# Fitting a minibinder to a plant reverse transcriptase domain

The target is the reverse transcriptase zinc-binding domain from Thalictrum thalictroides.

Target sequence: MQNWSSVSELLLNWPTFNNSDVAAEIWARLPYVVLWCIWRQRNDVIFNNGTADTRKLMLIIKATSWTWLNMSERAMDLRKKIQFTDLLFGWRYVMSEQW

Starting binder sequence: MSKKEEKKKKLKELRRIVSRAIKLGLPREFVYPIIVYMADDPSDYKEFLKEVKKVYKENGLHFPFPPQ

Backbone model:
């Protein structure tokens, strides 16, 4: 249950990292990805008899995080250094390798 | 804060959010849930969408999709 003030504060105040790793590119996009995925899940529940399933939501967030890297030349170049399965099954390792 | 001042603040925040997302290369469709969260009525929605189109144009882009 979020209002505009909370959404705007999240997006505008989200911390950034000055590294050149794929993790930094994923991190920068993550609040947008999460909000988009929650919105999509809500619409699926309302209009298509879907169920709110946290495990399914997490899988979609990982897949969307992967997909949205291909919209920037730099992010795409960094994505080529890993596999989707690295992100899907090793999210913690991919995201925790940054300094 | 008046309703007019609140809308002006929302427009300013919206512009910053969209500009940042453009720099990140995000898909243009992300704006729709953002505008729905912001808008109190259909008139607000139309105004905020117009502002989003303006931000894309200022960045040399077409919204919602580039021409062929």
């Amino acid at each position: 249950m979020q209002n505009w003030s909370s959404v705007s504060e999240l997006l505008l105040n989200w911390p950034t990292f000055n590294n050149s790793d794929v993790a930094a590119e994923i991190w920068a996009r993550l609040p947008y990805v999460v909000l988009w995925c929650i919105w999509r899940q809500r619409n699926d529940v309302i209009f298509n008899n879907g169920t709110a399933d946290t495990r399914k939501l997490m899988l979609i967030i990982k897949a969307t995080s992967w997909t949205w890297l291909n919209m920037s030349e730099r992010a795409m170049d960094l994505r080529k250094k890993i596999q989707f399965t690295d992100l899907l099954f090793g999210w913690r390792y991919v995201m925790s390798e940054q300094w | 804060m008046s309703k007019k001042e609140e809308k002006k603040k929302k427009l300013k925040e919206l512009r910053r959010i969209v500009s940042r997302a453009i720099k990140l290369g995000l898909p243009r469709e992300f704006v729709y849930p953002i505008i729905v969260y912001m808008a109190d009525d259909p008139s607000d929605y139309k105004e905020f969408l117009k502002e989003v189109k303006k931000v894309y144009k200022e960045n040399g882009l077409h919204f919602p999709f580039p021409p062929q």

All structures and shifts in binding described here are a computer model's predictions, not experimental observations.

## Along the binder's helices

The first step is M38→D, replacing a methionine in the binder's second helix that rests against target W4. Is that a gain, a loss or a wash? A predicted loss, and the model can no longer place the binder with confidence. Aspartate is short and charged, so it is probably a poor substitute for a greasy side chain beside a tryptophan ring. The starting design remains the parent sequence, the one the next step builds on.

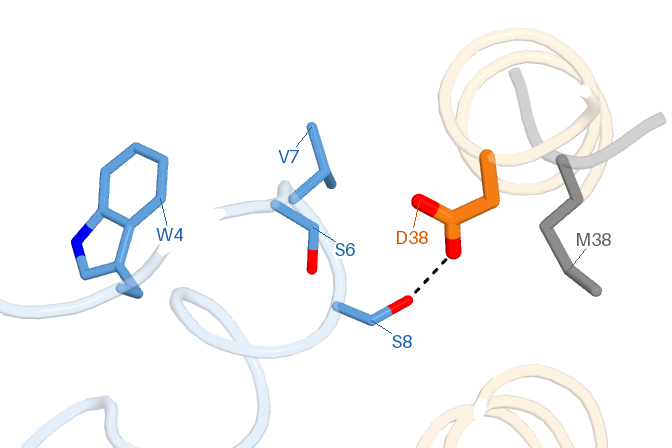
M38→D near target W4 and V7, with the old side chain in gray, the new one in orange and target residues in blue. Here and below, any dashes link polar atoms that lie close in one sampled model; the text counts only contacts that most of the models share.

Binder P33, in the same helix, lies against target W36 and W39. What is the net effect of P33→K? Essentially none is predicted, so proline stays. Lysine touches the same tryptophans, presumably with its hydrocarbon stem, while target W39 trades binder V36 for binder F30 and I34.

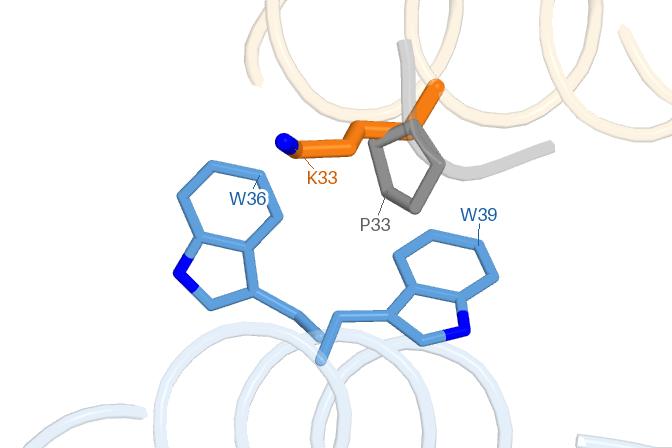
P33→K beside target W36 and W39.

Nearby, binder F30 leans on target Y32. If we swap in F30→M, does the binder hold on any differently? Yes, it is predicted to hold on better, and M30 joins the parent sequence. Methionine keeps target Y32 and also reaches W36 and W68. Elsewhere, binder I34 settles against target L11 and Y32, and binder E6 hydrogen-bonds to target W4. A flexible side chain may fit among these aromatic residues more easily than a rigid ring.

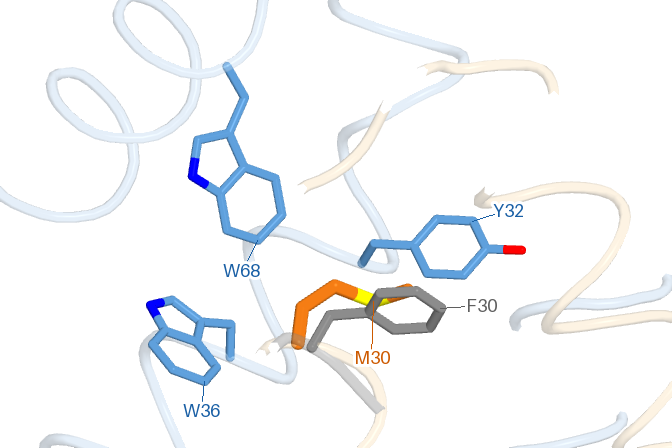
F30→M among target Y32, W36 and W68.

In the first helix, binder I17 contacts target S8, L11, L12 and Y32, with a backbone hydrogen bond to that tyrosine. Is I17→L positive, negative or null for affinity? Strongly negative, the model says, so isoleucine stays. Leucine keeps the hydrogen bond and touches target W4, L11 and L12, but no longer packs against S8 or Y32. Binder E6 and K9 also let go of target W4. Since leucine and isoleucine are isomers, the likely issue is where the side chain branches.

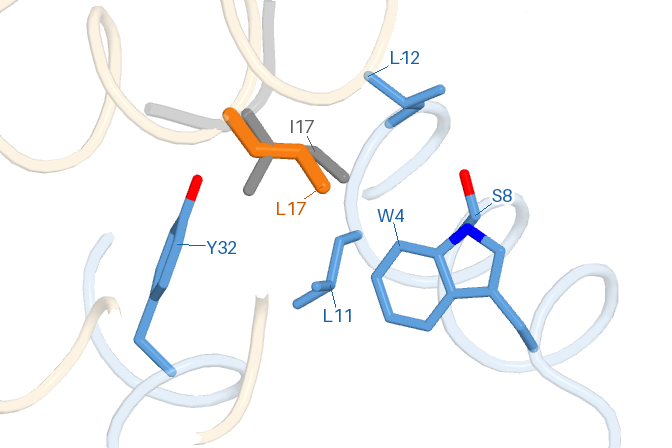
I17→L with target W4, S8, L11, L12 and Y32.

Back on the second helix, binder V36 has no lasting contact with the target. After V36→F, does the design bind more or less avidly? More avidly, by prediction, and F36 enters the parent sequence. The ring reaches target R42, and binder Y37 gains target W39, although binder M30 loses target W36. The larger side chain probably spans a gap, and aromatic faces pair well with arginine's flat, charged tip.

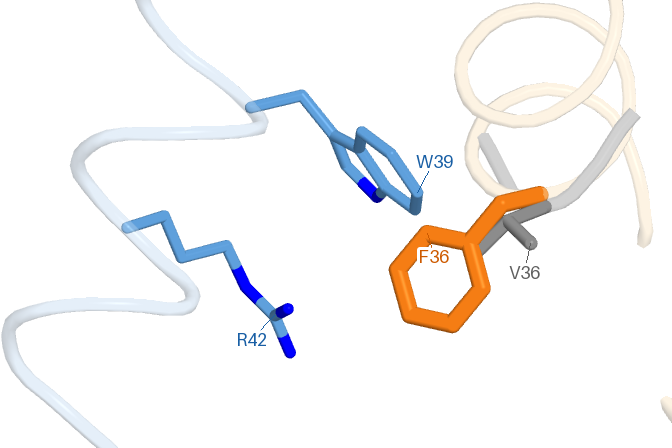
V36→F beside target W39 and R42.

The next step combines M1→Y, I34→V and Y37→Q. Binder M1 has no regular partner, I34 touches target L11 and Y32, and binder Y37 lies across target V7, L35 and W39. In which direction does this push binding? Downward in the model, so the changes are dropped. Binder Y1 finds no partner either, V34 only grazes target L11 and L35, and binder Q37 keeps just target V7. Binder P33 does gain target L35. Thinner hydrophobic packing is a plausible cause, though no single change can be blamed.

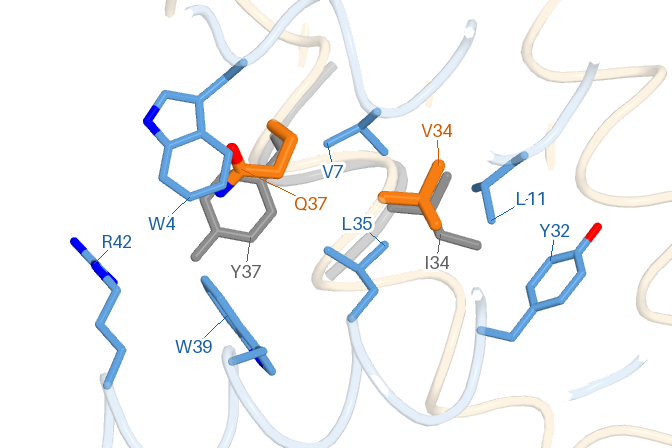
Y37→Q and I34→V with target V7, L11, Y32, L35 and W39.

## The connecting loop and its neighbors

Binder P27 sits in the loop between the helices, touching target W68. Does P27→F come out as a gain, a loss or a wash? A predicted wash, and the parent sequence keeps proline. Phenylalanine reaches target W36, W68 and M71, but binder M30 loses its contact with that same W68, so the new packing may simply replace the old.

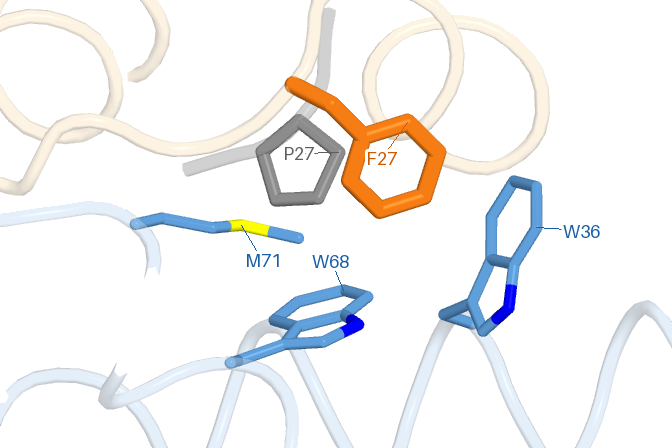
P27→F near target W36, W68 and M71.

R20→E, L26→F and E29→R arrive together. Binder R20 hydrogen-bonds to the backbone of target L11 and touches L12. Binder L26 nestles against target R29, Y32 and W68, and binder E29 lies on target W36. What is the net effect? A large predicted loss of binding, and none of the changes is kept. With no reliable placement of the binder, contacts cannot tell us whether the reversed charges or the bulkier loop residue matter most.

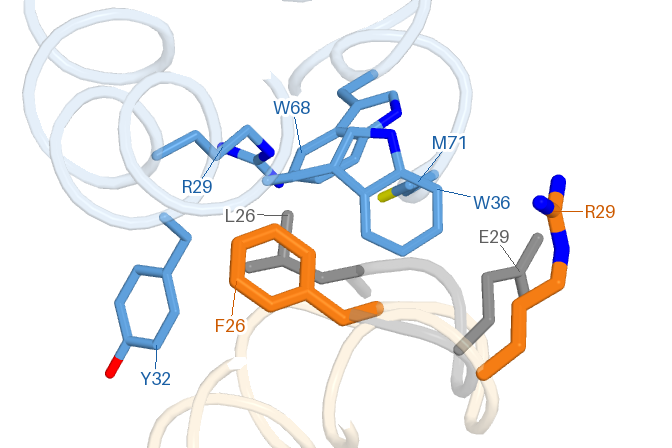
L26→F and E29→R with target R29, Y32, W36 and W68.

Now take E6→L, I17→N and P33→A. Binder E6 touches target W4, binder I17 sits against target L11, L12 and Y32, and binder P33 meets target W36 and W39. Does this variant hold on any differently? Yes, its predicted hold is far weaker, and it is set aside. Binder A33 keeps both tryptophans, but L6 merely brushes target W4 and binder N17 retains only target L11. Binder A21 and I34 lose target Y32 and L11 respectively, while binder M30 gains target W36 and binder Y37 hydrogen-bonds to target L35's backbone. A polar asparagine in a hydrophobic spot is the natural suspect, but this step does not isolate it.

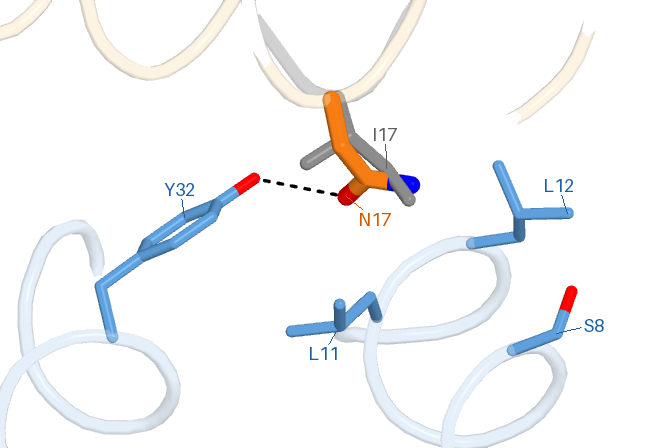
I17→N, from the combined variant, with target S8, L11, L12 and Y32.

L26→Y changes only the binder's loop leucine, tucked against target R29, Y32 and W68. Should we rate it positive, negative or null? Strongly negative for predicted affinity, so leucine stays. The model finds no convincing bound arrangement. The site may be too tight for an aromatic ring, which would also fit the earlier variant containing L26→F.

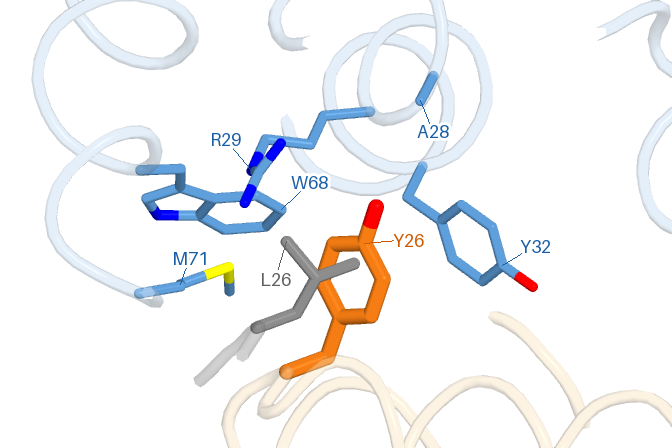
L26→Y among target A28, R29, Y32 and W68.

I17→N now comes alone, replacing the binder isoleucine that bridges target L11, L12 and Y32. Does the design bind more or less avidly? Far less avidly, according to the model, and the parent sequence stands. Asparagine touches target L11 and L12 but loses both the packing and the backbone hydrogen bond to Y32. Binder A21 and I34 again lose target Y32 and L11, and new contacts from binder M30 and D40 do not compensate. This change is sufficient for a large predicted loss, probably because isoleucine helps seat its neighbors too.

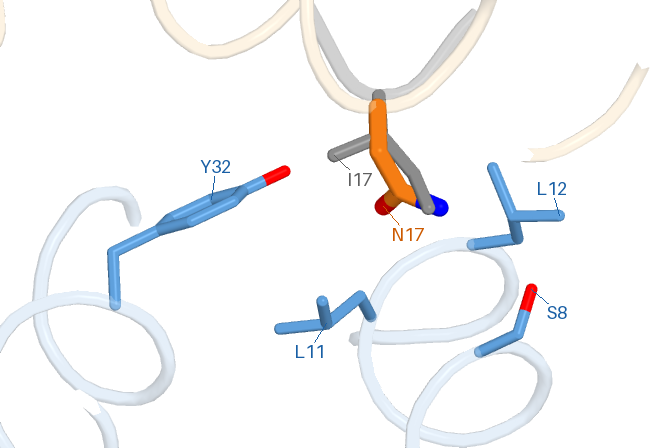
I17→N alone, with target S8, L11, L12 and Y32.

## The helix faces, from target L11 to W39

The next step makes R20→L, R28→E and Y32→F. Binder R20 hydrogen-bonds to target L11's backbone and touches L12, binder R28 has no consistent contact, and the binder's own Y32 just skims target W39. Which way does binding move? Upward, the model predicts, and all three changes enter the parent sequence. Binder F32 now rests on target W39, while binder L20 gives up the hydrogen bond and only grazes target L11, L12 and Y32. Binder P33 gains target L35, and binder M38 gains target V7. Closer seating of the second helix may explain the gain, but the credit belongs to the set.

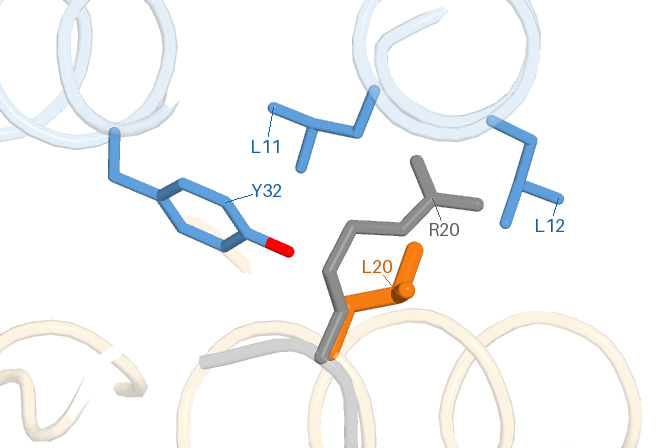
R20→L beside target L11, L12 and Y32.

E29→L, I34→M and Y37→M all alter the second helix. Binder E29 touches target W36, binder I34 meets target L11 and Y32, and binder Y37 covers target V7, L35 and W39. Gain, loss or wash? A heavy predicted loss, so the parent sequence is unchanged. There is no trustworthy complex to inspect, but every new residue is hydrophobic, which suggests that greasiness alone is not enough here.

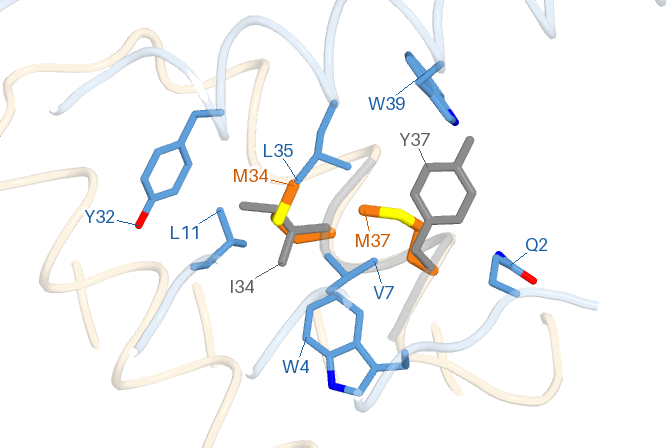
Y37→M and I34→M with target V7, L11, Y32, L35 and W39.

Y37→L by itself removes the binder ring spanning target V7, L35 and W39. What is the net effect on binding? A large computed loss, and tyrosine stays. Leucine reaches only target V7. Binder M38 picks up target W4, but binder E13, I17 and P33 lose packing against target S8, Y32 and L35 respectively. Tyrosine's length and broad face seem to help position both helices.

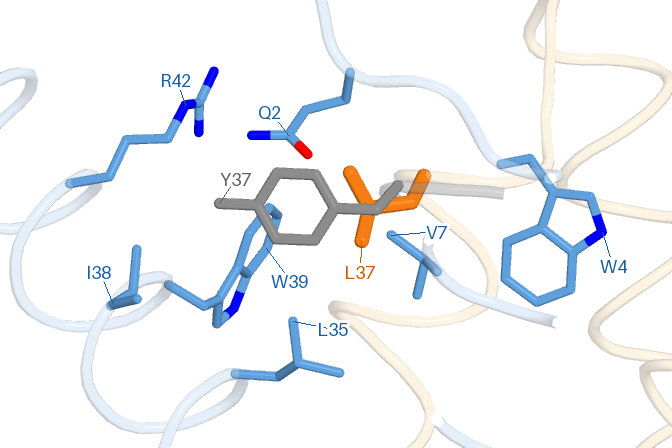
Y37→L near target V7, L35 and W39.

On the first helix come I17→F, L20→M and L24→W. Binder I17 contacts target S8, L11, L12 and Y32, a patch that binder L20 only brushes. Binder L24 fits against target A28, R29 and Y32, with a backbone hydrogen bond to that arginine. Does the swap alter the binder's hold? Yes, it is expected to hold far less well, and the variant is dropped. The model cannot dock it with any certainty. Crowding from the large rings is a reasonable guess, though the changes cannot be separated.

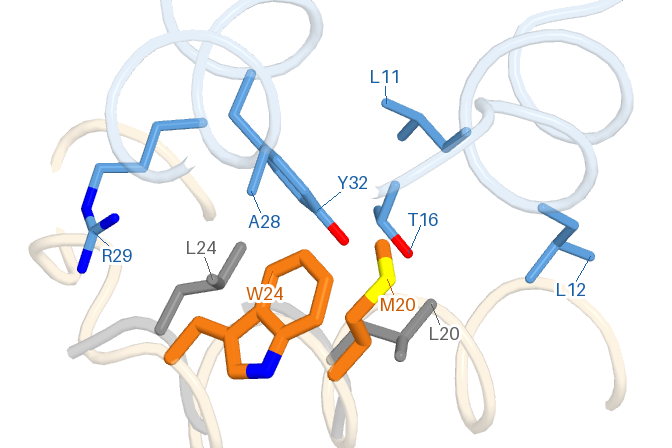
L24→W and L20→M laid onto the parent sequence's pose, with target L11, L12, A28, R29 and Y32.

Next are E13→Q, A21→S and F36→L. Binder E13 hydrogen-bonds to target S8 and also touches L12, binder A21 sits against target Y32, and binder F36 meets target W39 and R42. Positive, negative or null for affinity? Strongly negative in the prediction, so none is carried forward. The binder's position becomes uncertain, leaving no contacts to explain why such modest substitutions cost so much together.

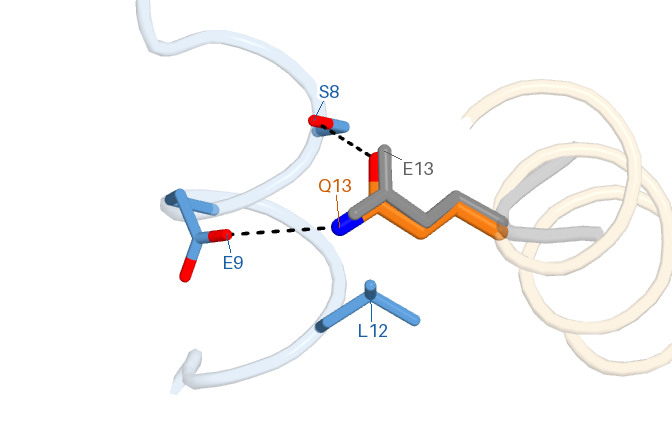
E13→Q beside target S8, E9 and L12.

L20→R and F36→V restore starting residues, here alongside Y37→F. Binder L20 lightly touches target L11, L12 and Y32, binder F36 lies on target W39 and R42, and binder Y37 spans target V7, L35 and W39. Is binding more or less avid afterward? Much less avid, as modelled, and the parent sequence stands. Binder R20 hydrogen-bonds to the backbone of target L11 and L12, but binder V36 keeps only target W39. Binder F37 keeps only target L35, which binder P33 loses. Reduced packing along the second helix probably outweighs the recovered hydrogen bonds.

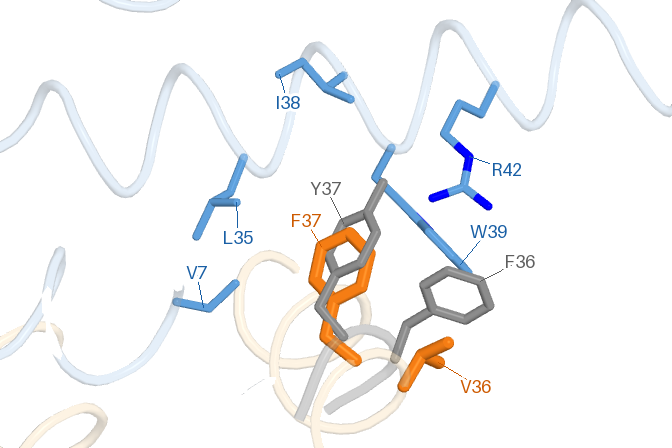
Y37→F and F36→V with target V7, L35, W39 and R42.

Binder F32 rests on target W39. In which direction does F32→I push binding? Downward, by prediction, so phenylalanine stays. Isoleucine makes no lasting contact, and binder P33, I34 and F36 lose target L35, L11 and R42 respectively. The ring's reach to the tryptophan may steady this whole stretch of helix.

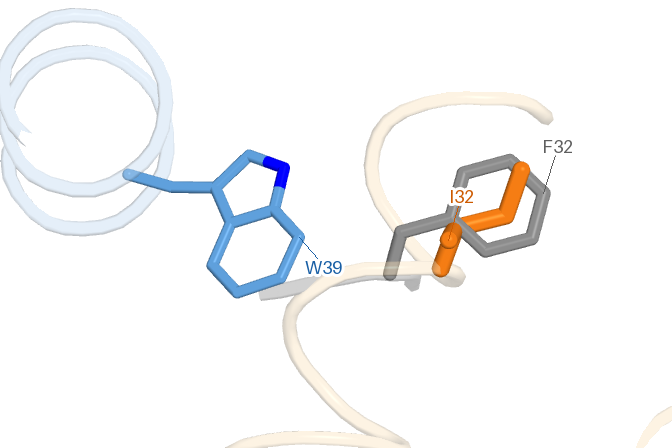
F32→I beside target W39.

Binder L24 lies against target A28, R29 and Y32, with its backbone hydrogen-bonded to the arginine. With L24→Q, does the binder hold on any differently? Yes, its predicted grip is far weaker, and leucine is retained. Glutamine preserves the hydrogen bond but packs only against target A28, and binder M38 loses target V7. A polar amide is probably a poor match for the tyrosine ring and the arginine's hydrocarbon stem.

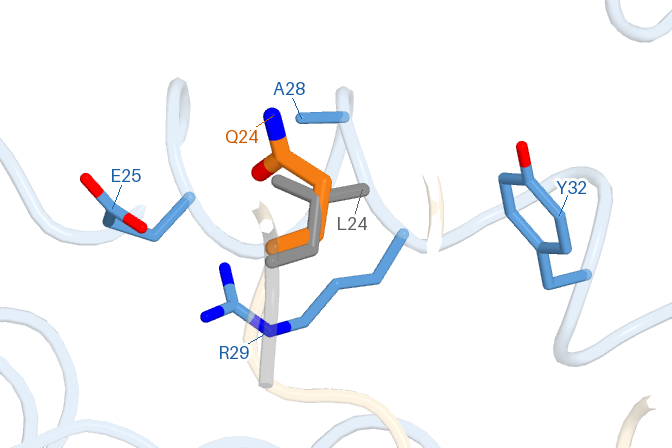
L24→Q with target E25, A28, R29 and Y32.

## The interface as a whole

The best design carries R20→L, R28→E, F30→M, Y32→F and V36→F. It is predicted to bind far better than the starting design, and the model is confident in its interface.

Final binder sequence: MSKKEEKKKKLKELRRIVSLAIKLGLPEEMVFPIIFYMADDPSDYKEFLKEVKKVYKENGLHFPFPPQ

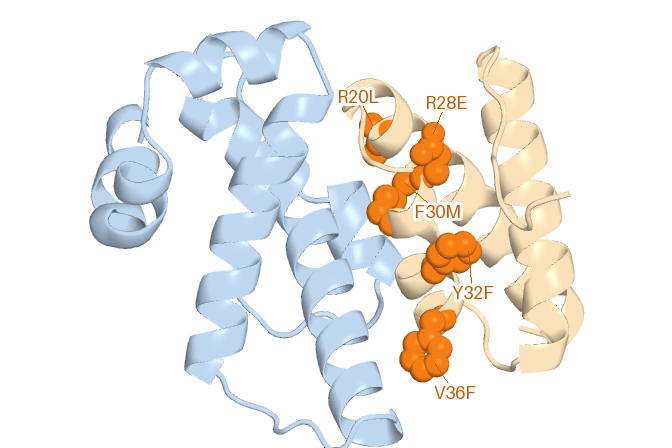
The final complex, with the target in pale blue, the binder in pale orange and side chains that differ from the start as orange spheres.

The predictions favor closely fitted hydrophobic side chains around target Y32. Binder position 17 does best with isoleucine, which links that tyrosine to target L11 and L12; even leucine is a poor substitute. Leucines suit binder positions 24 and 26, beside target R29, and flexible methionine does better than phenylalanine at binder position 30, between target Y32 and W68.

Around target W39, the predictions favor aromatic rings: phenylalanine at binder positions 32 and 36, the latter reaching target R42, and tyrosine at binder position 37, stretching to target V7 and L35. Binder M38 is preferred to aspartate. Binder E13, A21, E29 and I34 also line the interface, but they change only in groups, so their individual needs are unresolved. Binder positions 27 and 33 accept phenylalanine and lysine respectively, with no predicted benefit.

The changes to avoid, by these predictions, are polar side chains at binder positions 17, 24 and 38, an aromatic ring at 26, and smaller aliphatic residues in place of the rings at 32, 36 and 37.